# Fitting a nanobody to a CENP-V/GFA domain

How can a nanobody cover a surface where aromatic rings lie among charged side chains and exposed loop backbone? Burying the rings is generally favorable, but any polar group shut away from water along with them needs a new partner. The target posing this problem is a CENP-V/GFA domain-containing protein from Alphaproteobacteria.

Target sequence: MPDDDLITCSCLCGAVRFQITRPPKLNSCNCSACRRYGALWGYSPPTNARFLQGEDHTVPYLRGEKSLAFHHCATCGCVTHWQGQADDNRAFNLRLADDPRAIDGIRIRQFDGADNWTFLD

Starting nanobody (VHH): DVQLVESGGGLVQAGGSLRLSCAASGFTFSMSGMYWGRQAPGKGREWVSFISPGGKRIAYASSVKGRFTISRDNAKNTLYLQMNNLKPEDTALYYCAKAYGGFIDDEFASWGQGTQVTVSS

A model of the two together, with the target as the first chain:
Amino acid sequence: MPDDDLITCSCLCGAVRFQITRPPKLNSCNCSACRRYGALWGYSPPTNARFLQGEDHTVPYLRGEKSLAFHHCATCGCVTHWQGQADDNRAFNLRLADDPRAIDGIRIRQFDGADNWTFLD
Amino acid sequence: DVQLVESGGGLVQAGGSLRLSCAASGFTFSMSGMYWGRQAPGKGREWVSFISPGGKRIAYASSVKGRFTISRDNAKNTLYLQMNNLKPEDTALYYCAKAYGGFIDDEFASWGQGTQVTVSS
């Protein structure tokens, strides 16, 4: 992967770190969980992502219909990603970019997961 | 591989009803959100309806609310759309789609080939 396209992310304490190829968009969802987390979700797939360290240092949280697990750093509580429980789909929280400018210019789509299950934009 | 096969379309008089089916395979249907979309000639895809994996959350586009009913049978891996009081403006190719990790995202959705619904006045 070209280095210019890689975004390195870390939780606040540094224990969990991952890299993701710059995604073509990020989703911001207003559902009860996502608005509390404040997350900007980059999908993997279709982008490539890998943990640099600390994948086993996250705690899964299953709620609702339990199709997804939200993961947070066991030490500092940063929400790092969610993982589909029956497929390889996941999304990474690009709020955790080490350089906050690294996500500048990525289109952010606003999703109404609370009420209408449609994009607002 | 995700496979989605729609059926049940056809020609119907205005005010009539149709029931669409979507047979799903290649993924864990019971853990995936599912939705219907449609595309009229010369138009982009339009959201129609969504149903969560367990059926506890359901949403409709305003243009079909009160007339269409989405449902699912997780034992048969089948998604349904009951369409009542059909109007000529409902004429479209209807697609089912698998949601990406609980989000409705037409840029990353897997879509079937579609089934044609034609409503005559």

Every structure and binding effect here comes from a computer model, and none is measured. Each step makes one swap in the template, meaning the best design so far, and is compared with it. Residues are numbered sequentially along each chain, without an antibody numbering scheme.

## 1. p.Lys98Asn

What happens when asparagine replaces the binder's Lys98, at the base of CDR3?

Prediction: The variant ranks worse, so the starting design stays as the template. The swap shortens the side chain and removes a positive charge, but the model places neither design reliably on the target, so contacts cannot explain the difference.

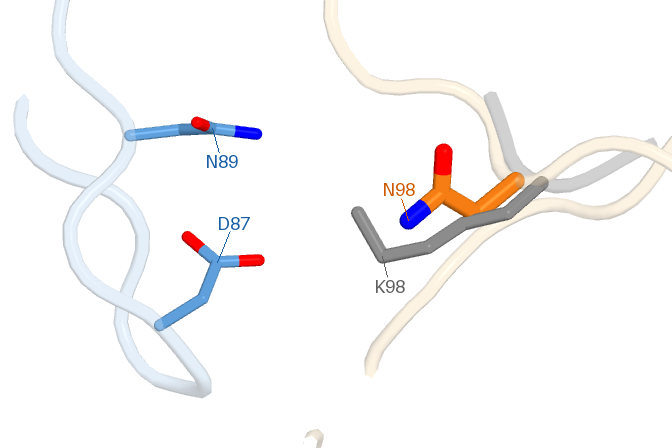
The p.Lys98Asn swap, with the old side chain in gray, the new one in orange, and target residues Asp87 and Asn89 in blue. Dashes in these pictures mark polar contacts in a single prediction; the text follows the consensus of the predictions, so the two can differ.

## 2. p.Phe103Ile

How does the binder fare with isoleucine in place of Phe103 in CDR3?

Prediction: It ranks better and becomes the template. Where the placement was uncertain with phenylalanine, there is now a defined complex, with Ile103 resting against the target's Phe111. A smaller, branched hydrophobic side chain may fit beside this ring more easily than another ring does.

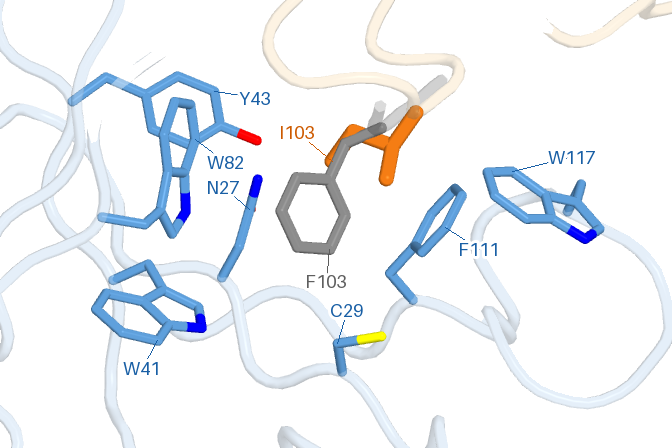
The p.Phe103Ile swap among target residues including Tyr43, Trp82, Phe111 and Trp117.

## 3. p.Thr28Leu

What follows if Thr28, in the binder's CDR1, becomes leucine?

Prediction: The result is a large predicted loss, and threonine stays. Thr28 lies against the target's Ala86, whereas the leucine variant has no dependable placement. The longer side chain may need more room than this target loop allows.

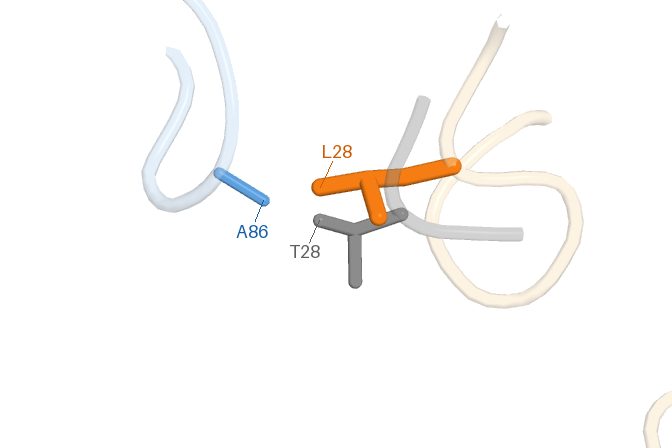
The p.Thr28Leu swap beside the target's Ala86.

## 4. p.Lys98Thr

With Ile103 in place, what does threonine do at the binder's position 98?

Prediction: The design is less likely to bind, by the model, so Lys98 is kept. In the template, this CDR3 lysine forms a salt bridge with the target's Asp87; with threonine, the complex becomes uncertain. Both threonine and asparagine are short and neutral, which suggests that reach and positive charge matter here.

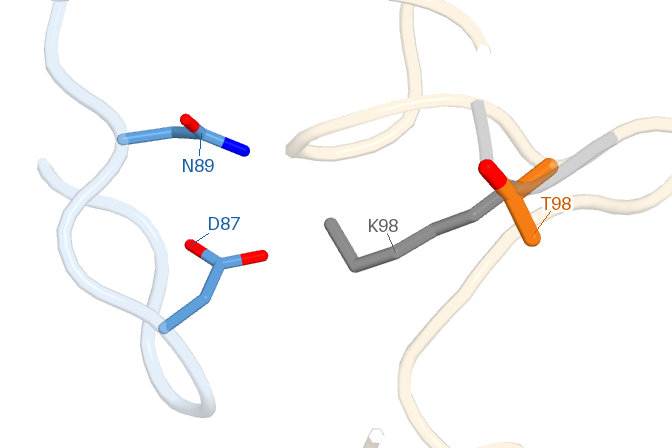
The p.Lys98Thr swap with target residues Asp87 and Asn89.

## 5. p.Phe108Val

What comes of trading Phe108, late in the binder's CDR3, for valine?

Prediction: The predicted effect is negative, and the template is unchanged. Phe108 touches the target's Lys25, Tyr43 and Pro46, while the valine variant cannot be positioned reliably. Valine is also hydrophobic, but is probably too small to span this patch.

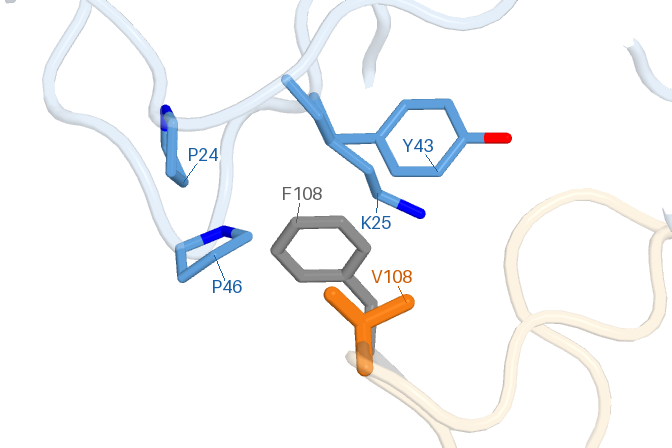
The p.Phe108Val swap with target residues Pro24, Lys25, Tyr43 and Pro46.

## 6. p.Met31Thr

How does threonine compare with Met31 in the binder's CDR1?

Prediction: It ranks far worse, so methionine remains. Like Thr28, Met31 leans on the target's Ala86, and after the swap the model finds no convincing arrangement. A long, flexible, nonpolar side chain may reach this loop where a short, branched one cannot.

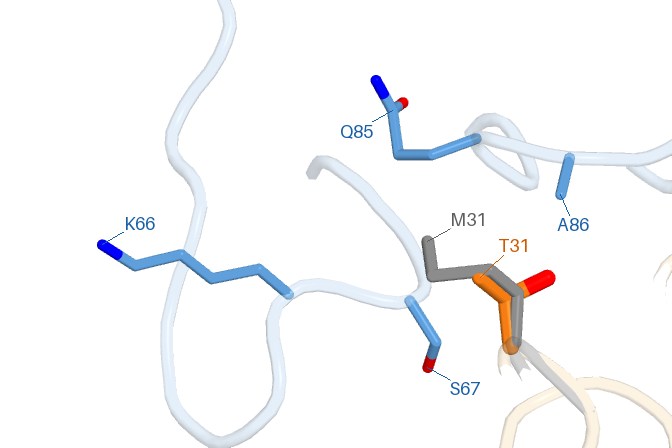
The p.Met31Thr swap overlaid on the template's pose, with target residues Lys66, Ser67, Gln85 and Ala86.

## 7. p.Gly102Lys

What if the binder's Gly102, in CDR3, becomes lysine?

Prediction: The ranking is about the same, and the template keeps glycine. Gly102 only grazes the target's Trp117. Lysine lies against the target's Leu68, and the binder's Ile103 picks up contacts with target Asn27 and Phe119. However, the new positive charge sits near the target's Arg63, and that repulsion may cancel the added packing.

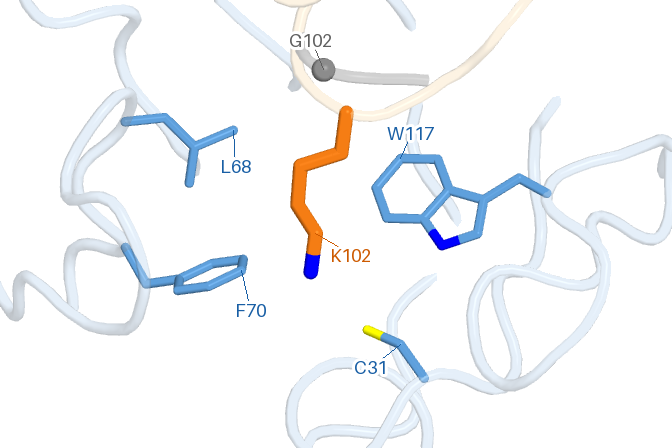
The p.Gly102Lys swap with target residues Cys31, Leu68, Phe70 and Trp117.

## 8. p.Arg57Phe

What is the effect of phenylalanine in place of Arg57, in the binder's CDR2?

Prediction: This step brings a predicted loss and is not carried forward. Arg57 lies against the target's Trp117, but the phenylalanine variant has no trustworthy pose. Positive groups often interact well with the face of a tryptophan ring, and the swap may forfeit that attraction.

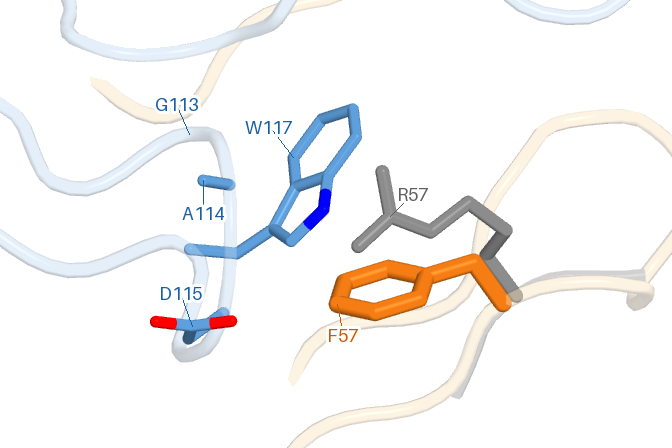
The p.Arg57Phe swap with target residues Gly113, Ala114, Asp115 and Trp117.

## 9. p.Tyr100Phe

What happens when the binder's Tyr100, in CDR3, becomes phenylalanine?

Prediction: By the model, binding becomes far less likely, and tyrosine stays. Tyr100 nestles among the target's Tyr43, Pro45, Trp82 and Asn89, and hydrogen-bonds to the backbone of Ser44, Pro45 and Arg90. The variant has no reliable placement. Since phenylalanine lacks only the hydroxyl, those hydrogen bonds are probably central to the fit.

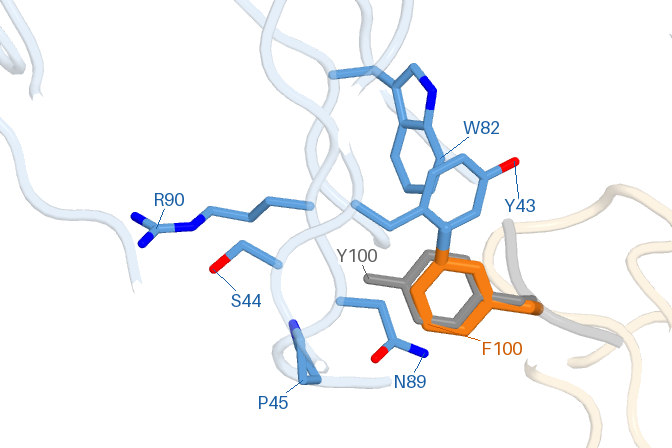
The p.Tyr100Phe swap with target residues Tyr43, Ser44, Pro45, Trp82, Asn89 and Arg90.

## 10. p.Tyr100His

How does histidine fare at the same binder position?

Prediction: It ranks worse, leaving the template as it is. Tyrosine's packing and bonds to the target backbone give way to an uncertain complex. Histidine can form hydrogen bonds, but its smaller ring may not reach the same partners.

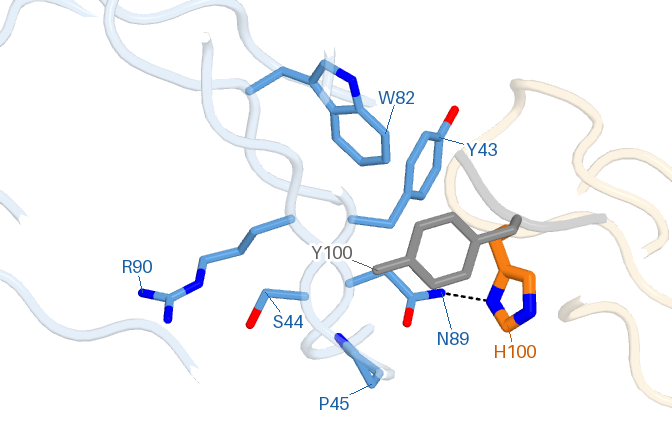
The p.Tyr100His swap among target residues including Ser44, Pro45 and Arg90.

## 11. p.Ile104Pro

What does proline do in place of Ile104, in the middle of the binder's CDR3?

Prediction: A large predicted gain makes this the new template. Ile104 contacts the target's Trp117, while proline contacts both Trp117 and Phe111. Proline also restricts the backbone, so it may hold the loop in a shape that suits these rings.

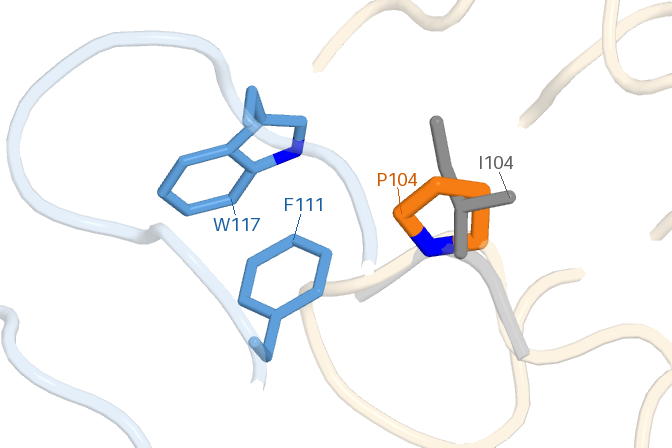
The p.Ile104Pro swap with target residues Phe111 and Trp117.

## 12. p.Arg57Lys

What changes when lysine replaces Arg57 in the binder's CDR2?

Prediction: The predicted effect is roughly neutral, and arginine is retained. Either side chain rests against the target's Trp117. Both are long and positively charged, features that seem to count for more than the exact end group.

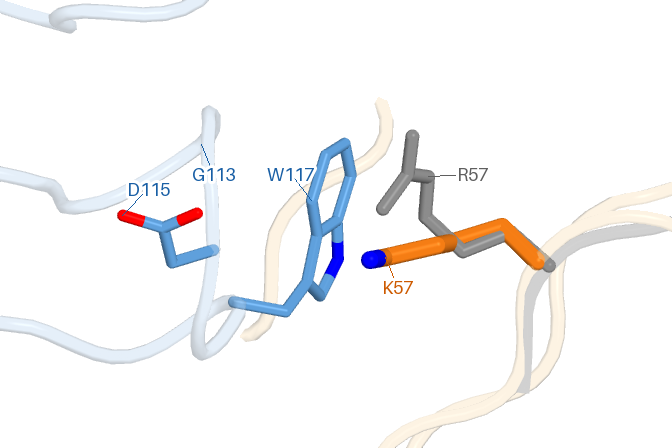
The p.Arg57Lys swap with target residues Gly113, Asp115 and Trp117.

## 13. p.Arg57Tyr

And what if the binder's position 57 holds tyrosine?

Prediction: The design ranks far worse and is set aside. Arginine's contact with the target's Trp117 has no clear replacement, because the model cannot settle on a complex. As with phenylalanine, a neutral ring appears to be a poor substitute for a flexible cation.

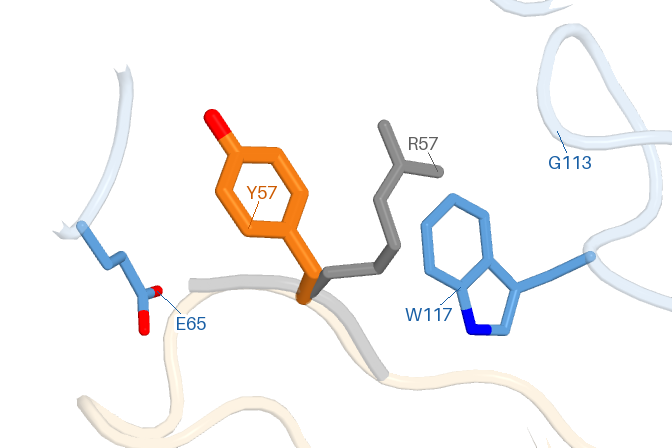
The p.Arg57Tyr swap overlaid on the template's pose, with target residues Glu65, Gly113 and Trp117.

## 14. p.Tyr100His

How does histidine at position 100 fare now that the binder's CDR3 carries Pro104?

Prediction: The predicted effect is strongly negative, so Tyr100 remains. In this template, tyrosine has its earlier contacts plus a hydrogen bond from its own backbone to the target's Asn89. The histidine variant again lacks a dependable pose, suggesting that Pro104 does not relieve the need for tyrosine.

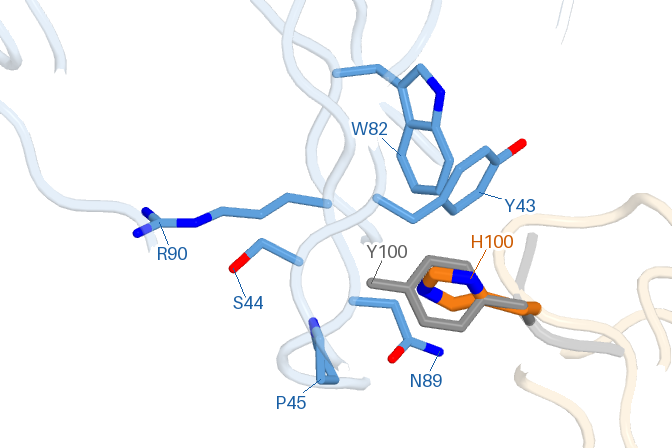
The p.Tyr100His swap among target residues including Tyr43, Trp82 and Asn89.

## 15. p.Arg57Gly

What results from putting glycine at position 57 of the binder's CDR2?

Prediction: The variant is much less likely to bind, by the model, and Arg57 stays. The side chain that meets the target's Trp117 is gone, and the placement becomes uncertain. Excess bulk alone therefore seems unable to explain the losses at this position, though glycine may also loosen the loop.

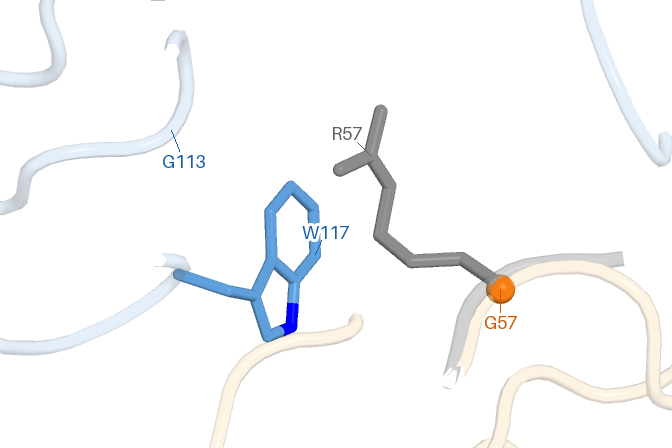
The p.Arg57Gly swap overlaid on the template's pose, with target residues Gly113 and Trp117.

## 16. p.Phe108Tyr

How does tyrosine compare with Phe108 in the binder's CDR3?

Prediction: It ranks better and joins the template. Phenylalanine touches the target's Pro24, Lys25, Tyr43 and Pro46, of which tyrosine keeps Lys25 and Tyr43. Next door, the binder's Glu107 settles against target Lys25 and forms a salt bridge with it, giving up one with target Arg109. The binder's Asp105 loses its hydrogen bond to target Tyr43. With contacts both gained and lost, the cause is unclear.

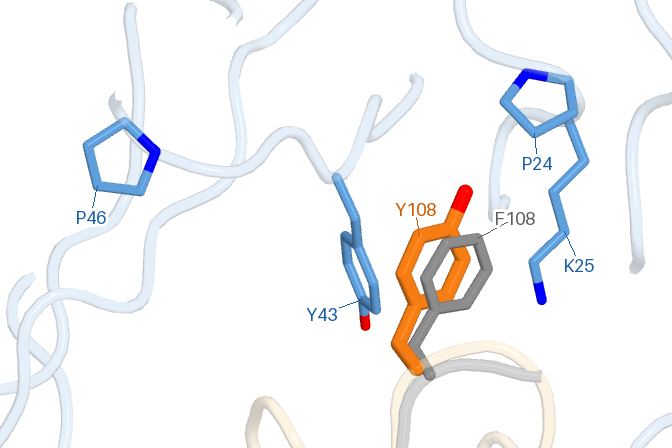
The p.Phe108Tyr swap with target residues Pro24, Lys25, Tyr43 and Pro46.

## 17. p.Tyr100Asp

What does aspartate do in place of the binder's Tyr100?

Prediction: The outcome is a predicted loss, and the template keeps tyrosine. Aspartate preserves the CDR3 backbone's hydrogen bond to the target's Asn89. It loses the packing against target Tyr43, Trp82 and Asn89, along with the bonds to the backbone of Ser44 and Arg90. A new hydrogen bond from the binder's framework Trp47 to target Thr118 apparently does not compensate. A short, charged side chain probably suits these aromatic surroundings poorly.

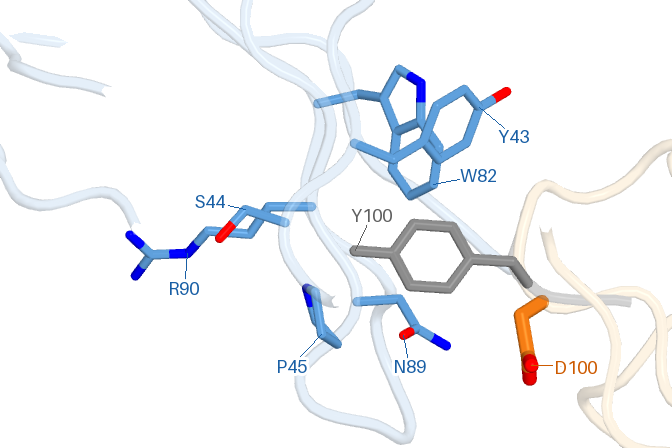
The p.Tyr100Asp swap among target residues including Tyr43, Ser44, Trp82, Asn89 and Arg90.

## 18. p.Gly102Asn

What happens when Gly102, in the binder's CDR3, becomes asparagine?

Prediction: The design ranks far better and becomes the template. Glycine only brushes the target's Leu68 and Trp117. Asparagine sits against Leu68, hydrogen-bonds to target Ser67, and bonds through its backbone to Trp117. Unlike lysine, it fills this space without bringing a positive charge toward target Arg63, which may explain their different outcomes.

Elsewhere, the binder's Met31 and Pro53 now touch target Ser67, and its Gly55 backbone bonds to target Glu65. In exchange, the binder's Pro104 parts from target Trp117, its Tyr108 parts from target Lys25, and its Glu107 loses a salt bridge with target Arg107.

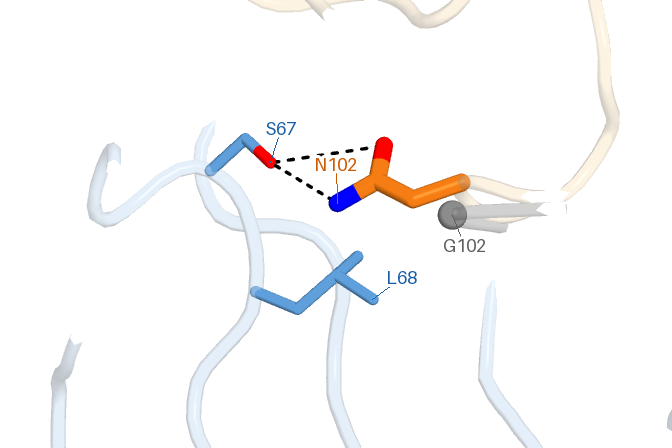
The p.Gly102Asn swap with target residues Ser67 and Leu68.

## What does this target want from a binder?

The best design of the series carries p.Phe103Ile, p.Ile104Pro, p.Phe108Tyr and p.Gly102Asn. It ranks far better than the start, and the model is confident of its interface.

Final sequence: DVQLVESGGGLVQAGGSLRLSCAASGFTFSMSGMYWGRQAPGKGREWVSFISPGGKRIAYASSVKGRFTISRDNAKNTLYLQMNNLKPEDTALYYCAKAYGNIPDDEYASWGQGTQVTVSS

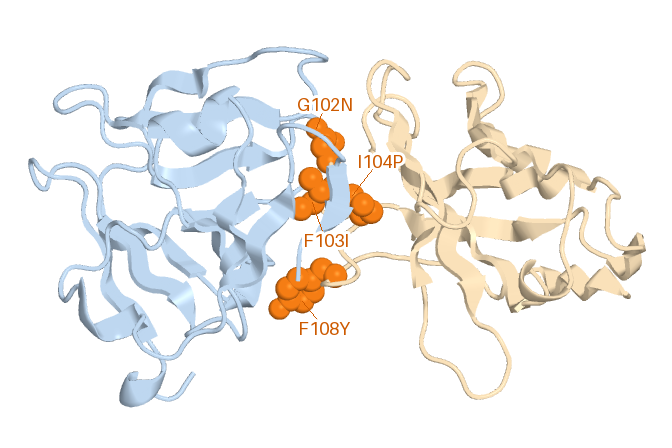
The whole final complex, with the target in pale blue, the binder in pale orange, and side chains that differ from the start as orange spheres.

The predictions favor an interface centered on CDR3. Binder position 100 calls for tyrosine, whose ring meets the target's Tyr43 and Trp82 while its hydroxyl reaches target backbone. Neutral, polar asparagine suits position 102, beside target Ser67 and Leu68. Compact hydrophobic residues, Ile103 and Pro104, suit the aromatic patch around target Phe111. Position 108 favors a ring, preferably tyrosine, which in the final model touches target Tyr43 and Pro45 and hydrogen-bonds to Asn48.

Around this core, the modelled charges are complementary: the binder's Lys98 pairs with target Asp87, and its Asp105 and Glu107 pair with target Lys25, although neither binder acid is varied here. In CDR2, a long cation at position 57, arginine or lysine, is favored against target Trp117, while nearby backbone bonds to target Glu65. In CDR1, Thr28 and Met31 cover target Ala86.

The predictions argue against short neutral residues at binder position 98, neutral rings or glycine at 57, and phenylalanine, histidine or aspartate at 100. They also disfavor leucine at 28, threonine at 31 and valine at 108. Overall, they favor side chains sized to cover the target's rings while giving the neighboring polar groups a partner.